The binder covered a mostly helical surface of a DUF1476 domain-containing protein, where hydrophobic side chains lay among charged ones, along with a short adjoining loop.

Target sequence: MSVLKQRKQSMETKFARDGELEFHARIRAFRSLAAWARSENGGTSADEEAFVKALIREDMRQPGDEAALAVARDHLGGLVEDARLRAKLEEFTRDARSAAMLAKAS

The starting binder was an antibody Fv: VH: EVQLVESGGGLVQPGGSLRLSCAASGFDIGNSLIHWVRQAPGKGLEWVASILGAVSLTSYADSVKGRFTISADTSKNTAYLQMNSLRAEDTAVYYCARLSFYRSGRRPYDGYFDYWGQGTLVTVSS VL: DIQMTQSPSSLSASVGDRVTITCRASQSIFGPLAWYQQKPGKAPKLLIYSNTNLESGVPSRFSGSRSGTDFTLTISSLQPEDFATYYCQQGALIATFGQGTKVEIK

Binder residues are marked HC (heavy chain) or LC (light chain), and unmarked residues belong to the target. Numbering is sequential along each chain. All structures and outcomes here were predicted computationally, and none was tested by experiment.

The first candidate carried HC R103L in CDR-H3. The arginine had formed a salt bridge with Asp59 while sitting near the like-charged Arg26. Predicted binding was about the same, so the starting design was kept. Leucine packed against Asp18, but the pose shifted, costing the HC Ser104 contact with Phe15 and a backbone hydrogen bond between HC Arg106 and Gly64. Relief from repulsion may have offset the lost contacts.

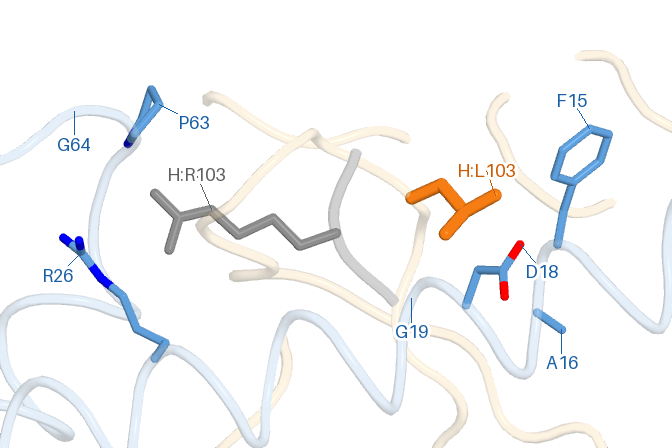
HC R103L, with the old side chain gray, the new one orange, and target residues including Asp18 and Arg26 blue. The close-ups each come from a single predicted structure, whose polar contacts are dashed; the discussion ignores those that don't recur across predictions.

HC V55D/S56K/R103K changed the same arginine and two CDR-H2 residues: HC Val55, which rested on Ile56, and HC Ser56, which grazed Lys53. The modelled interaction got weaker. In a shifted pose, HC Asp55 paired with Arg31, HC Lys103 met Glu22, and HC Lys56 found no steady partner. Lost packing on Phe15, His24 and Arg57 perhaps outweighed the new contacts.

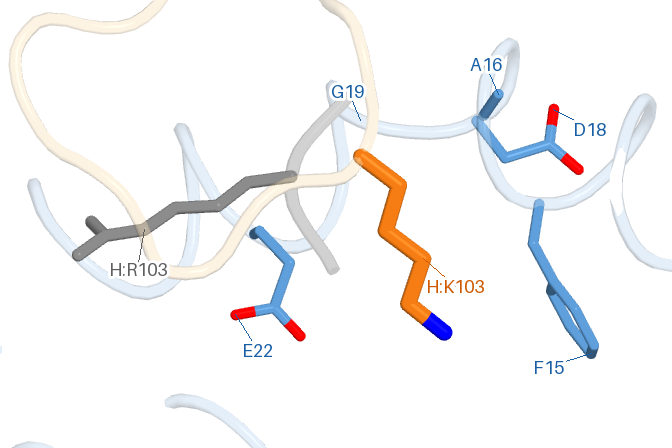
HC R103K near Asp18 and Glu22, with the old binder laid onto the new pose.

HC L57W/T58E/R106I altered two loops. In CDR-H2, HC Leu57 lay against Lys53 and Ile56, and HC Thr58 made a backbone hydrogen bond to Arg57. In CDR-H3, HC Arg106 engaged Gly64 and Asp65. This candidate was expected to be a far weaker binder. It could not be placed reliably on the target, leaving no contacts to explain the loss.

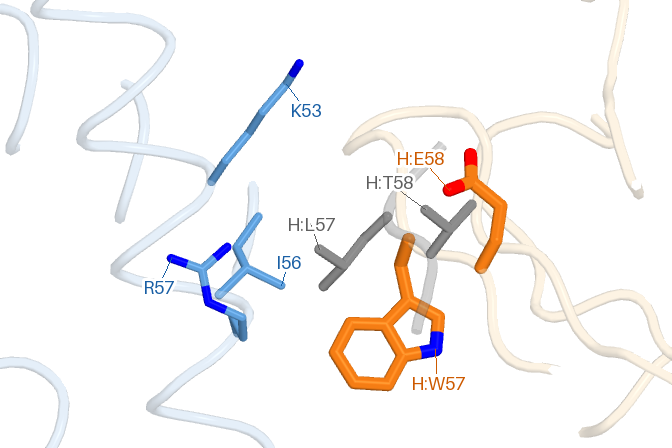
HC L57W/T58E beside Lys53, Ile56 and Arg57.

HC L57N/Y102E put polar side chains in place of that leucine and of HC Tyr102, which packed against Phe15 and Gly19. The pair was predicted to impair binding severely, and the pose was uncertain. Removing hydrophobic surface was a plausible cause, though neither edit was isolated.

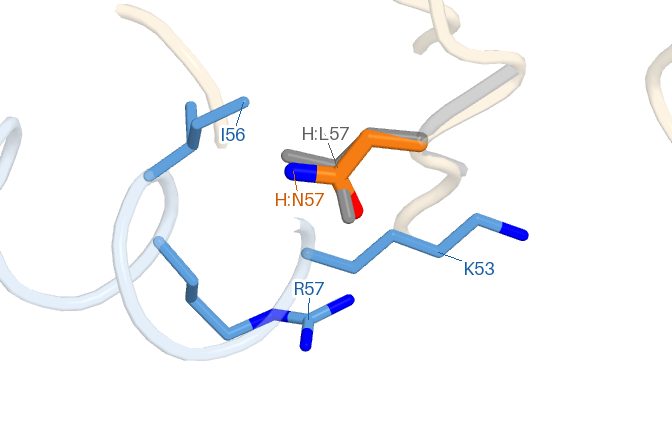
HC L57N near Lys53, Ile56 and Arg57, with the variant laid onto the earlier pose.

HC Y102S, on its own, took the aromatic ring away from Phe15 and Gly19. The modelled interaction got stronger, and this became the best design so far. Serine only brushed Gly19, and the HC Ser104 contact with Phe15 and the backbone bond to Gly64 disappeared. However, the binder resettled so that HC Asn31 gained a backbone hydrogen bond to His24 and HC Leu52 reached Ile56. The smaller side chain probably allowed a better fit elsewhere.

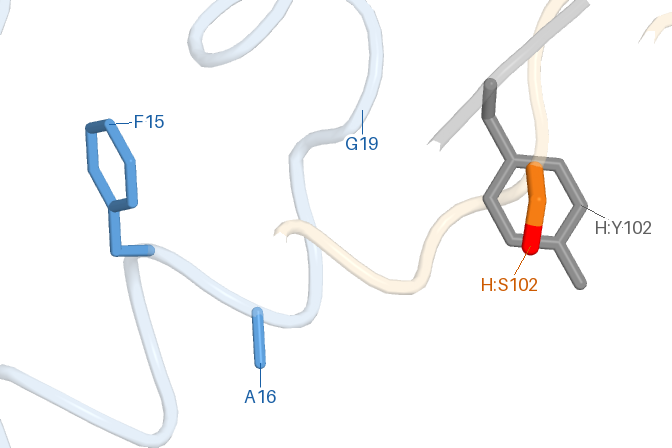
HC Y102S beside Phe15, Ala16 and Gly19.

On that background, HC N31E/A54S edited two residues that made backbone hydrogen bonds, HC Asn31 in CDR-H1 to His24 and HC Ala54 in CDR-H2 to Arg31. The pair was predicted to boost binding and was carried forward. Both bonds persisted, as did packing on His24, so the contacts did not explain the gain.

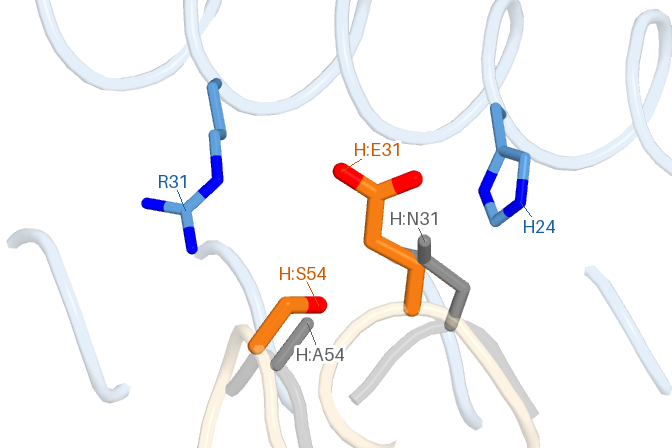
HC N31E/A54S with His24 and Arg31.

HC L52S shortened a CDR-H2 side chain that leaned on Phe23. Predicted binding diminished sharply. Serine hardly reached the ring, and the pose moved. HC Leu33 picked up Phe23 and HC Val55 met Ile27, but hydrogen bonds to Arg31 and Glu20 were lost, along with LC Leu93 packing on Arg57. Leucine's nonpolar contact with Phe23 probably helped hold the wider interface in register.

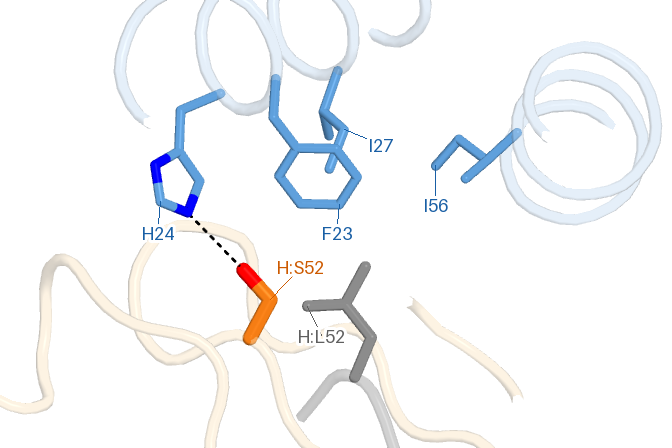
HC L52S among Phe23, His24, Ile27 and Ile56.

HC L57T replaced only the leucine lying on Lys53 and Ile56. The result was expected to be a much weaker binder. Threonine skimmed Lys53 and Arg57 and lost Ile56, although HC Leu52 gained contact with Ile27. A shorter, more polar side chain apparently could not cover the isoleucine and the hydrocarbon stem of the lysine.

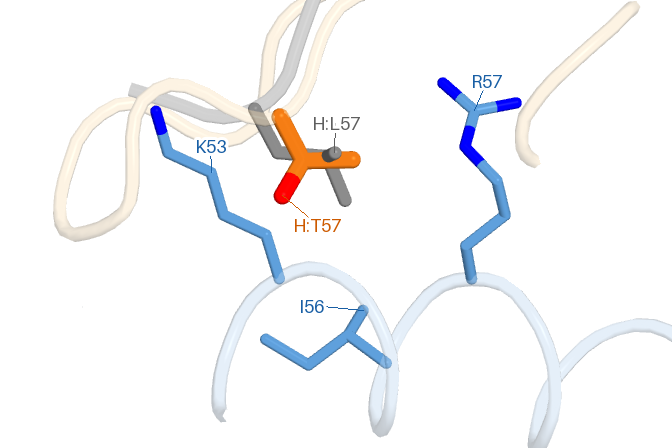
HC L57T beside Lys53, Ile56 and Arg57.

HC E31Q/S54D/S56G revisited the residues bonded to His24 and Arg31, plus the serine grazing Lys53. The modelled interaction was essentially unchanged, and the edits were dropped. HC Gln31 kept the His24 contacts, suggesting that they did not need a negative charge. HC Asp54 lost the backbone bond and scarcely met Arg31 despite their opposite charges, while HC Gly56 remained peripheral.

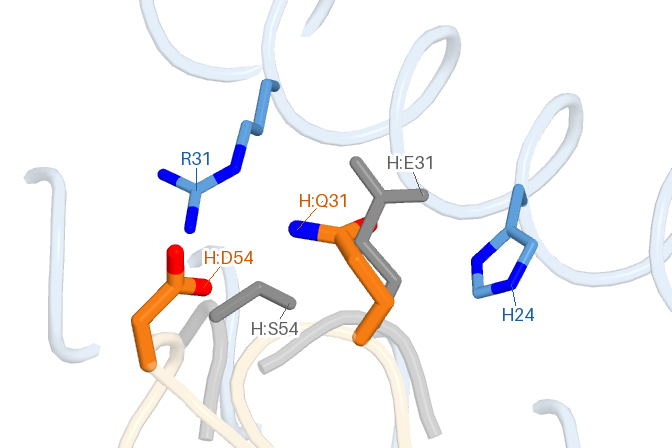
HC E31Q/S54D with His24 and Arg31.

HC S54Q/L57Y/T58E changed the CDR-H2 residues that bonded to Arg31, covered Lys53 and Ile56, and bonded to Arg57, respectively. Together they were predicted to impair binding greatly. Glutamine preserved its backbone bond, but tyrosine kept only Lys53 and glutamate had no lasting contact. Hydrogen bonds from HC Ser59 to Arg57 and HC Ser100 to Glu20 also vanished. Losing Ile56 echoed HC L57T, though the other edits may have contributed.

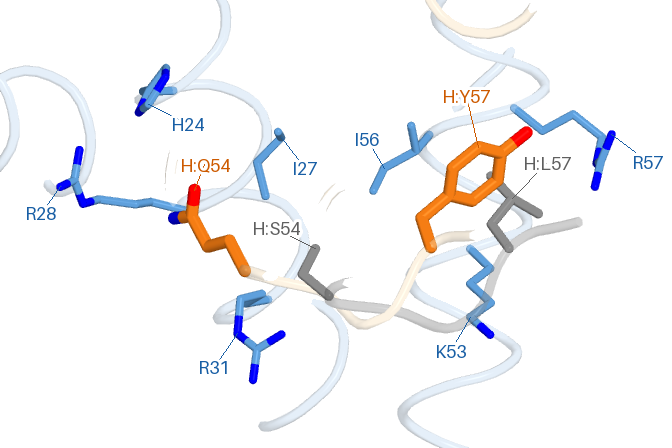
HC S54Q/L57Y near Arg31, Lys53 and Ile56.

HC Y109F removed the hydroxyl from a CDR-H3 tyrosine touching Phe23 and Met60. Predicted binding held steady, and tyrosine stayed. Phenylalanine kept both partners and added Glu22 and Arg26, so the hydroxyl seemed dispensable and the extra packing of little value.

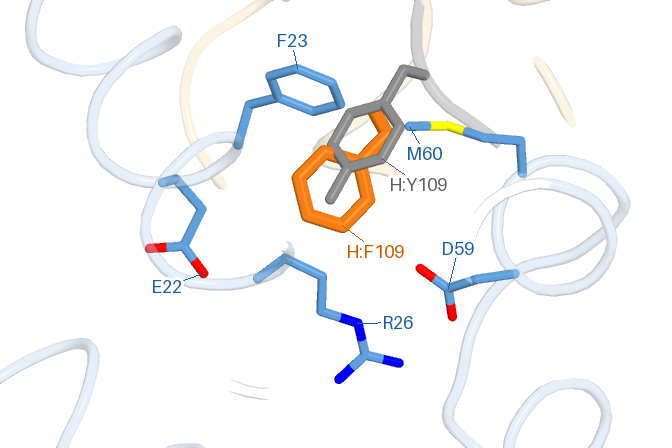
HC Y109F among Glu22, Phe23, Arg26 and Met60.

HC T58Q lengthened the residue that hydrogen-bonded to Arg57. This candidate was expected to bind about as well as the best design so far and was not adopted. The bond survived, presumably because it relied on the backbone.

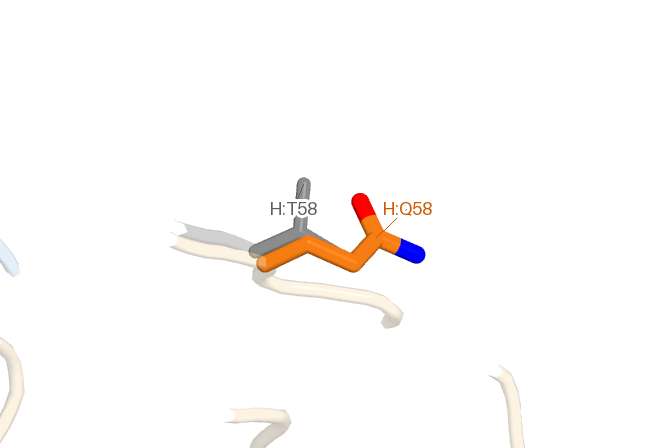
HC T58Q, with no target residue close enough to be drawn.

HC L57F/L99F/R107I put a ring at the position facing Lys53 and Ile56, and changed two CDR-H3 residues that lightly touched Glu20 and Pro63, respectively. The modelled interaction got far weaker, and no dependable pose emerged. This fitted the earlier losses on replacing HC Leu57, without singling out that edit.

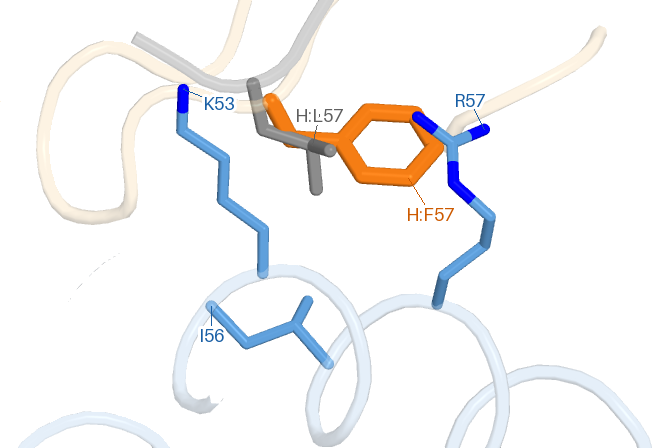
HC L57F near Lys53, Ile56 and Arg57, with the variant laid onto the earlier pose.

HC L52W/V55H/S59A enlarged the residues resting on Phe23 and Ile56 and removed a serine that hydrogen-bonded to Arg57. These edits were predicted to diminish binding heavily. With the binder's placement unresolved, crowding around CDR-H2 and a missing hydrogen bond remained only possible explanations.

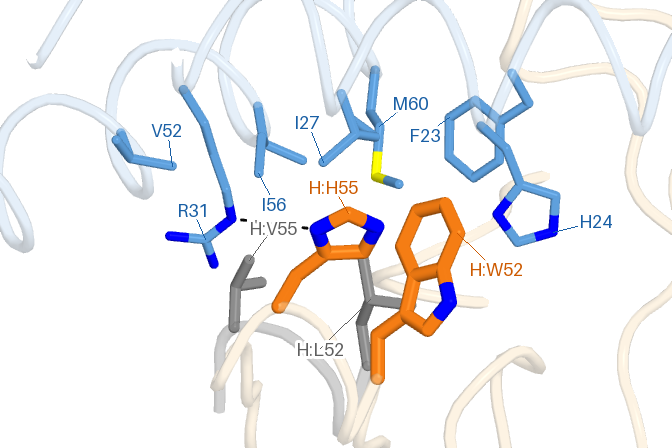
HC L52W/V55H near Phe23, Ile27 and Ile56.

HC S32H/R103L came together with LC F30Y. In the best design so far, HC Ser32 in CDR-H1 had no steady partner, HC Arg103 only skirted Ala16, Gly19 and Glu22, and LC Phe30 in CDR-L1 sat on Pro63. The candidate was expected to be a stronger binder, and all three edits were kept. HC His32 packed against Glu20, which lost its hydrogen bond from HC Ser100. HC Leu103 lay across Phe15, Asp18, Gly19 and Glu22, and LC Tyr30 covered Gln62 and Pro63. Broader packing probably helped, but no single edit could take the credit, and HC R103L alone had been neutral in the starting design.

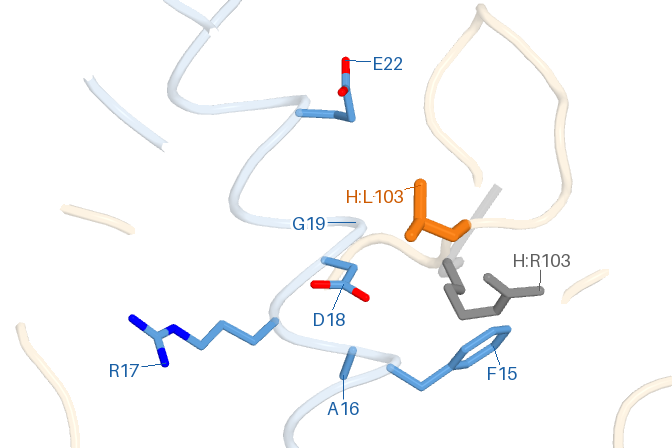
HC R103L beside Phe15, Asp18, Gly19 and Glu22.

HC Y109L replaced the tyrosine, which by then packed only against Met60. The modelled interaction was neither stronger nor weaker, so the edit was set aside. Leucine traded Met60 for Glu22 and Phe23, suggesting that this site accepted several hydrophobic shapes.

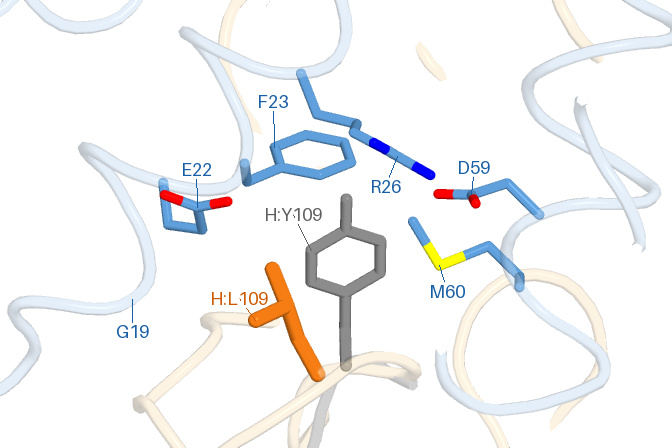
HC Y109L among Glu22, Phe23 and Met60.

HC L103Y/R107K with LC Y30Q changed the leucine spanning Phe15 to Glu22, the tyrosine over Gln62 and Pro63, and HC Arg107. That arginine touched Pro63 and the like-charged Arg26 and formed a salt bridge with Asp65. Predicted binding stayed level, and the edits were not kept. HC Lys107, still near Arg26, paired with Asp59 and hydrogen-bonded to the backbones of Asp59, Gln62 and Gly64, while HC Phe101 gained Met60. However, HC Tyr103 retained only Glu22 and LC Gln30 only Pro63, so polar gains may have balanced lost packing.

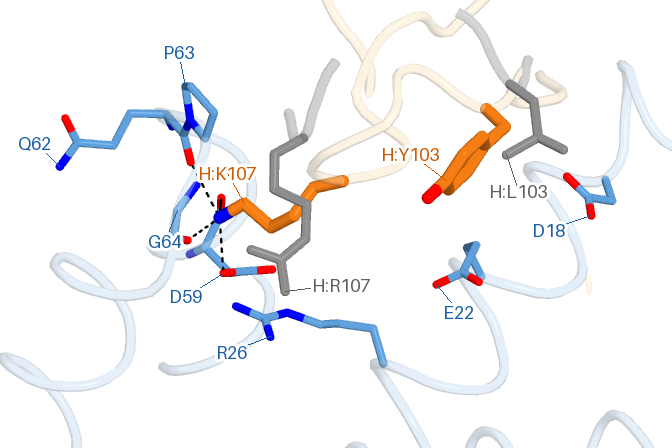
HC L103Y/R107K near Glu22, Arg26, Asp59 and Pro63.

The best design overall combined HC N31E/S32H/A54S/Y102S/R103L with LC F30Y and was predicted to bind far more strongly than the start, with a confidently modelled interface.

Its sequence was: VH: EVQLVESGGGLVQPGGSLRLSCAASGFDIGEHLIHWVRQAPGKGLEWVASILGSVSLTSYADSVKGRFTISADTSKNTAYLQMNSLRAEDTAVYYCARLSFSLSGRRPYDGYFDYWGQGTLVTVSS VL: DIQMTQSPSSLSASVGDRVTITCRASQSIYGPLAWYQQKPGKAPKLLIYSNTNLESGVPSRFSGSRSGTDFTLTISSLQPEDFATYYCQQGALIATFGQGTKVEIK

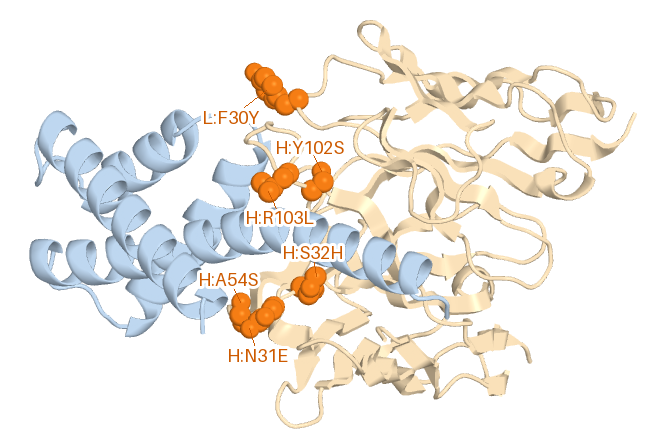
The final complex, with the target pale blue, the binder pale orange, and side chains that differ from the start as orange spheres.

Against this target, the predictions most clearly favored two medium-sized hydrophobic side chains in CDR-H2: HC Leu52 on Phe23, and HC Leu57 on Lys53 and Ile56. Around them, HC positions 31, 54 and 58 made backbone hydrogen bonds to His24, Arg31 and Arg57, each with more than one side chain. In CDR-H3, a small serine was preferred to tyrosine at HC 102, while HC 109 accepted tyrosine, phenylalanine or leucine. HC Glu31 and HC Ser54 were favored as a pair, and HC His32, HC Leu103 and LC Tyr30 as a group that extended packing over helix and loop. HC Phe101, HC Pro108 and LC Leu93 supplied further packing but were never varied.

The predictions argued against small polar residues at HC 52 or HC 57, and against every tested combination that put an aromatic ring at either. Candidates that gained a salt bridge while giving up packing elsewhere brought no predicted benefit.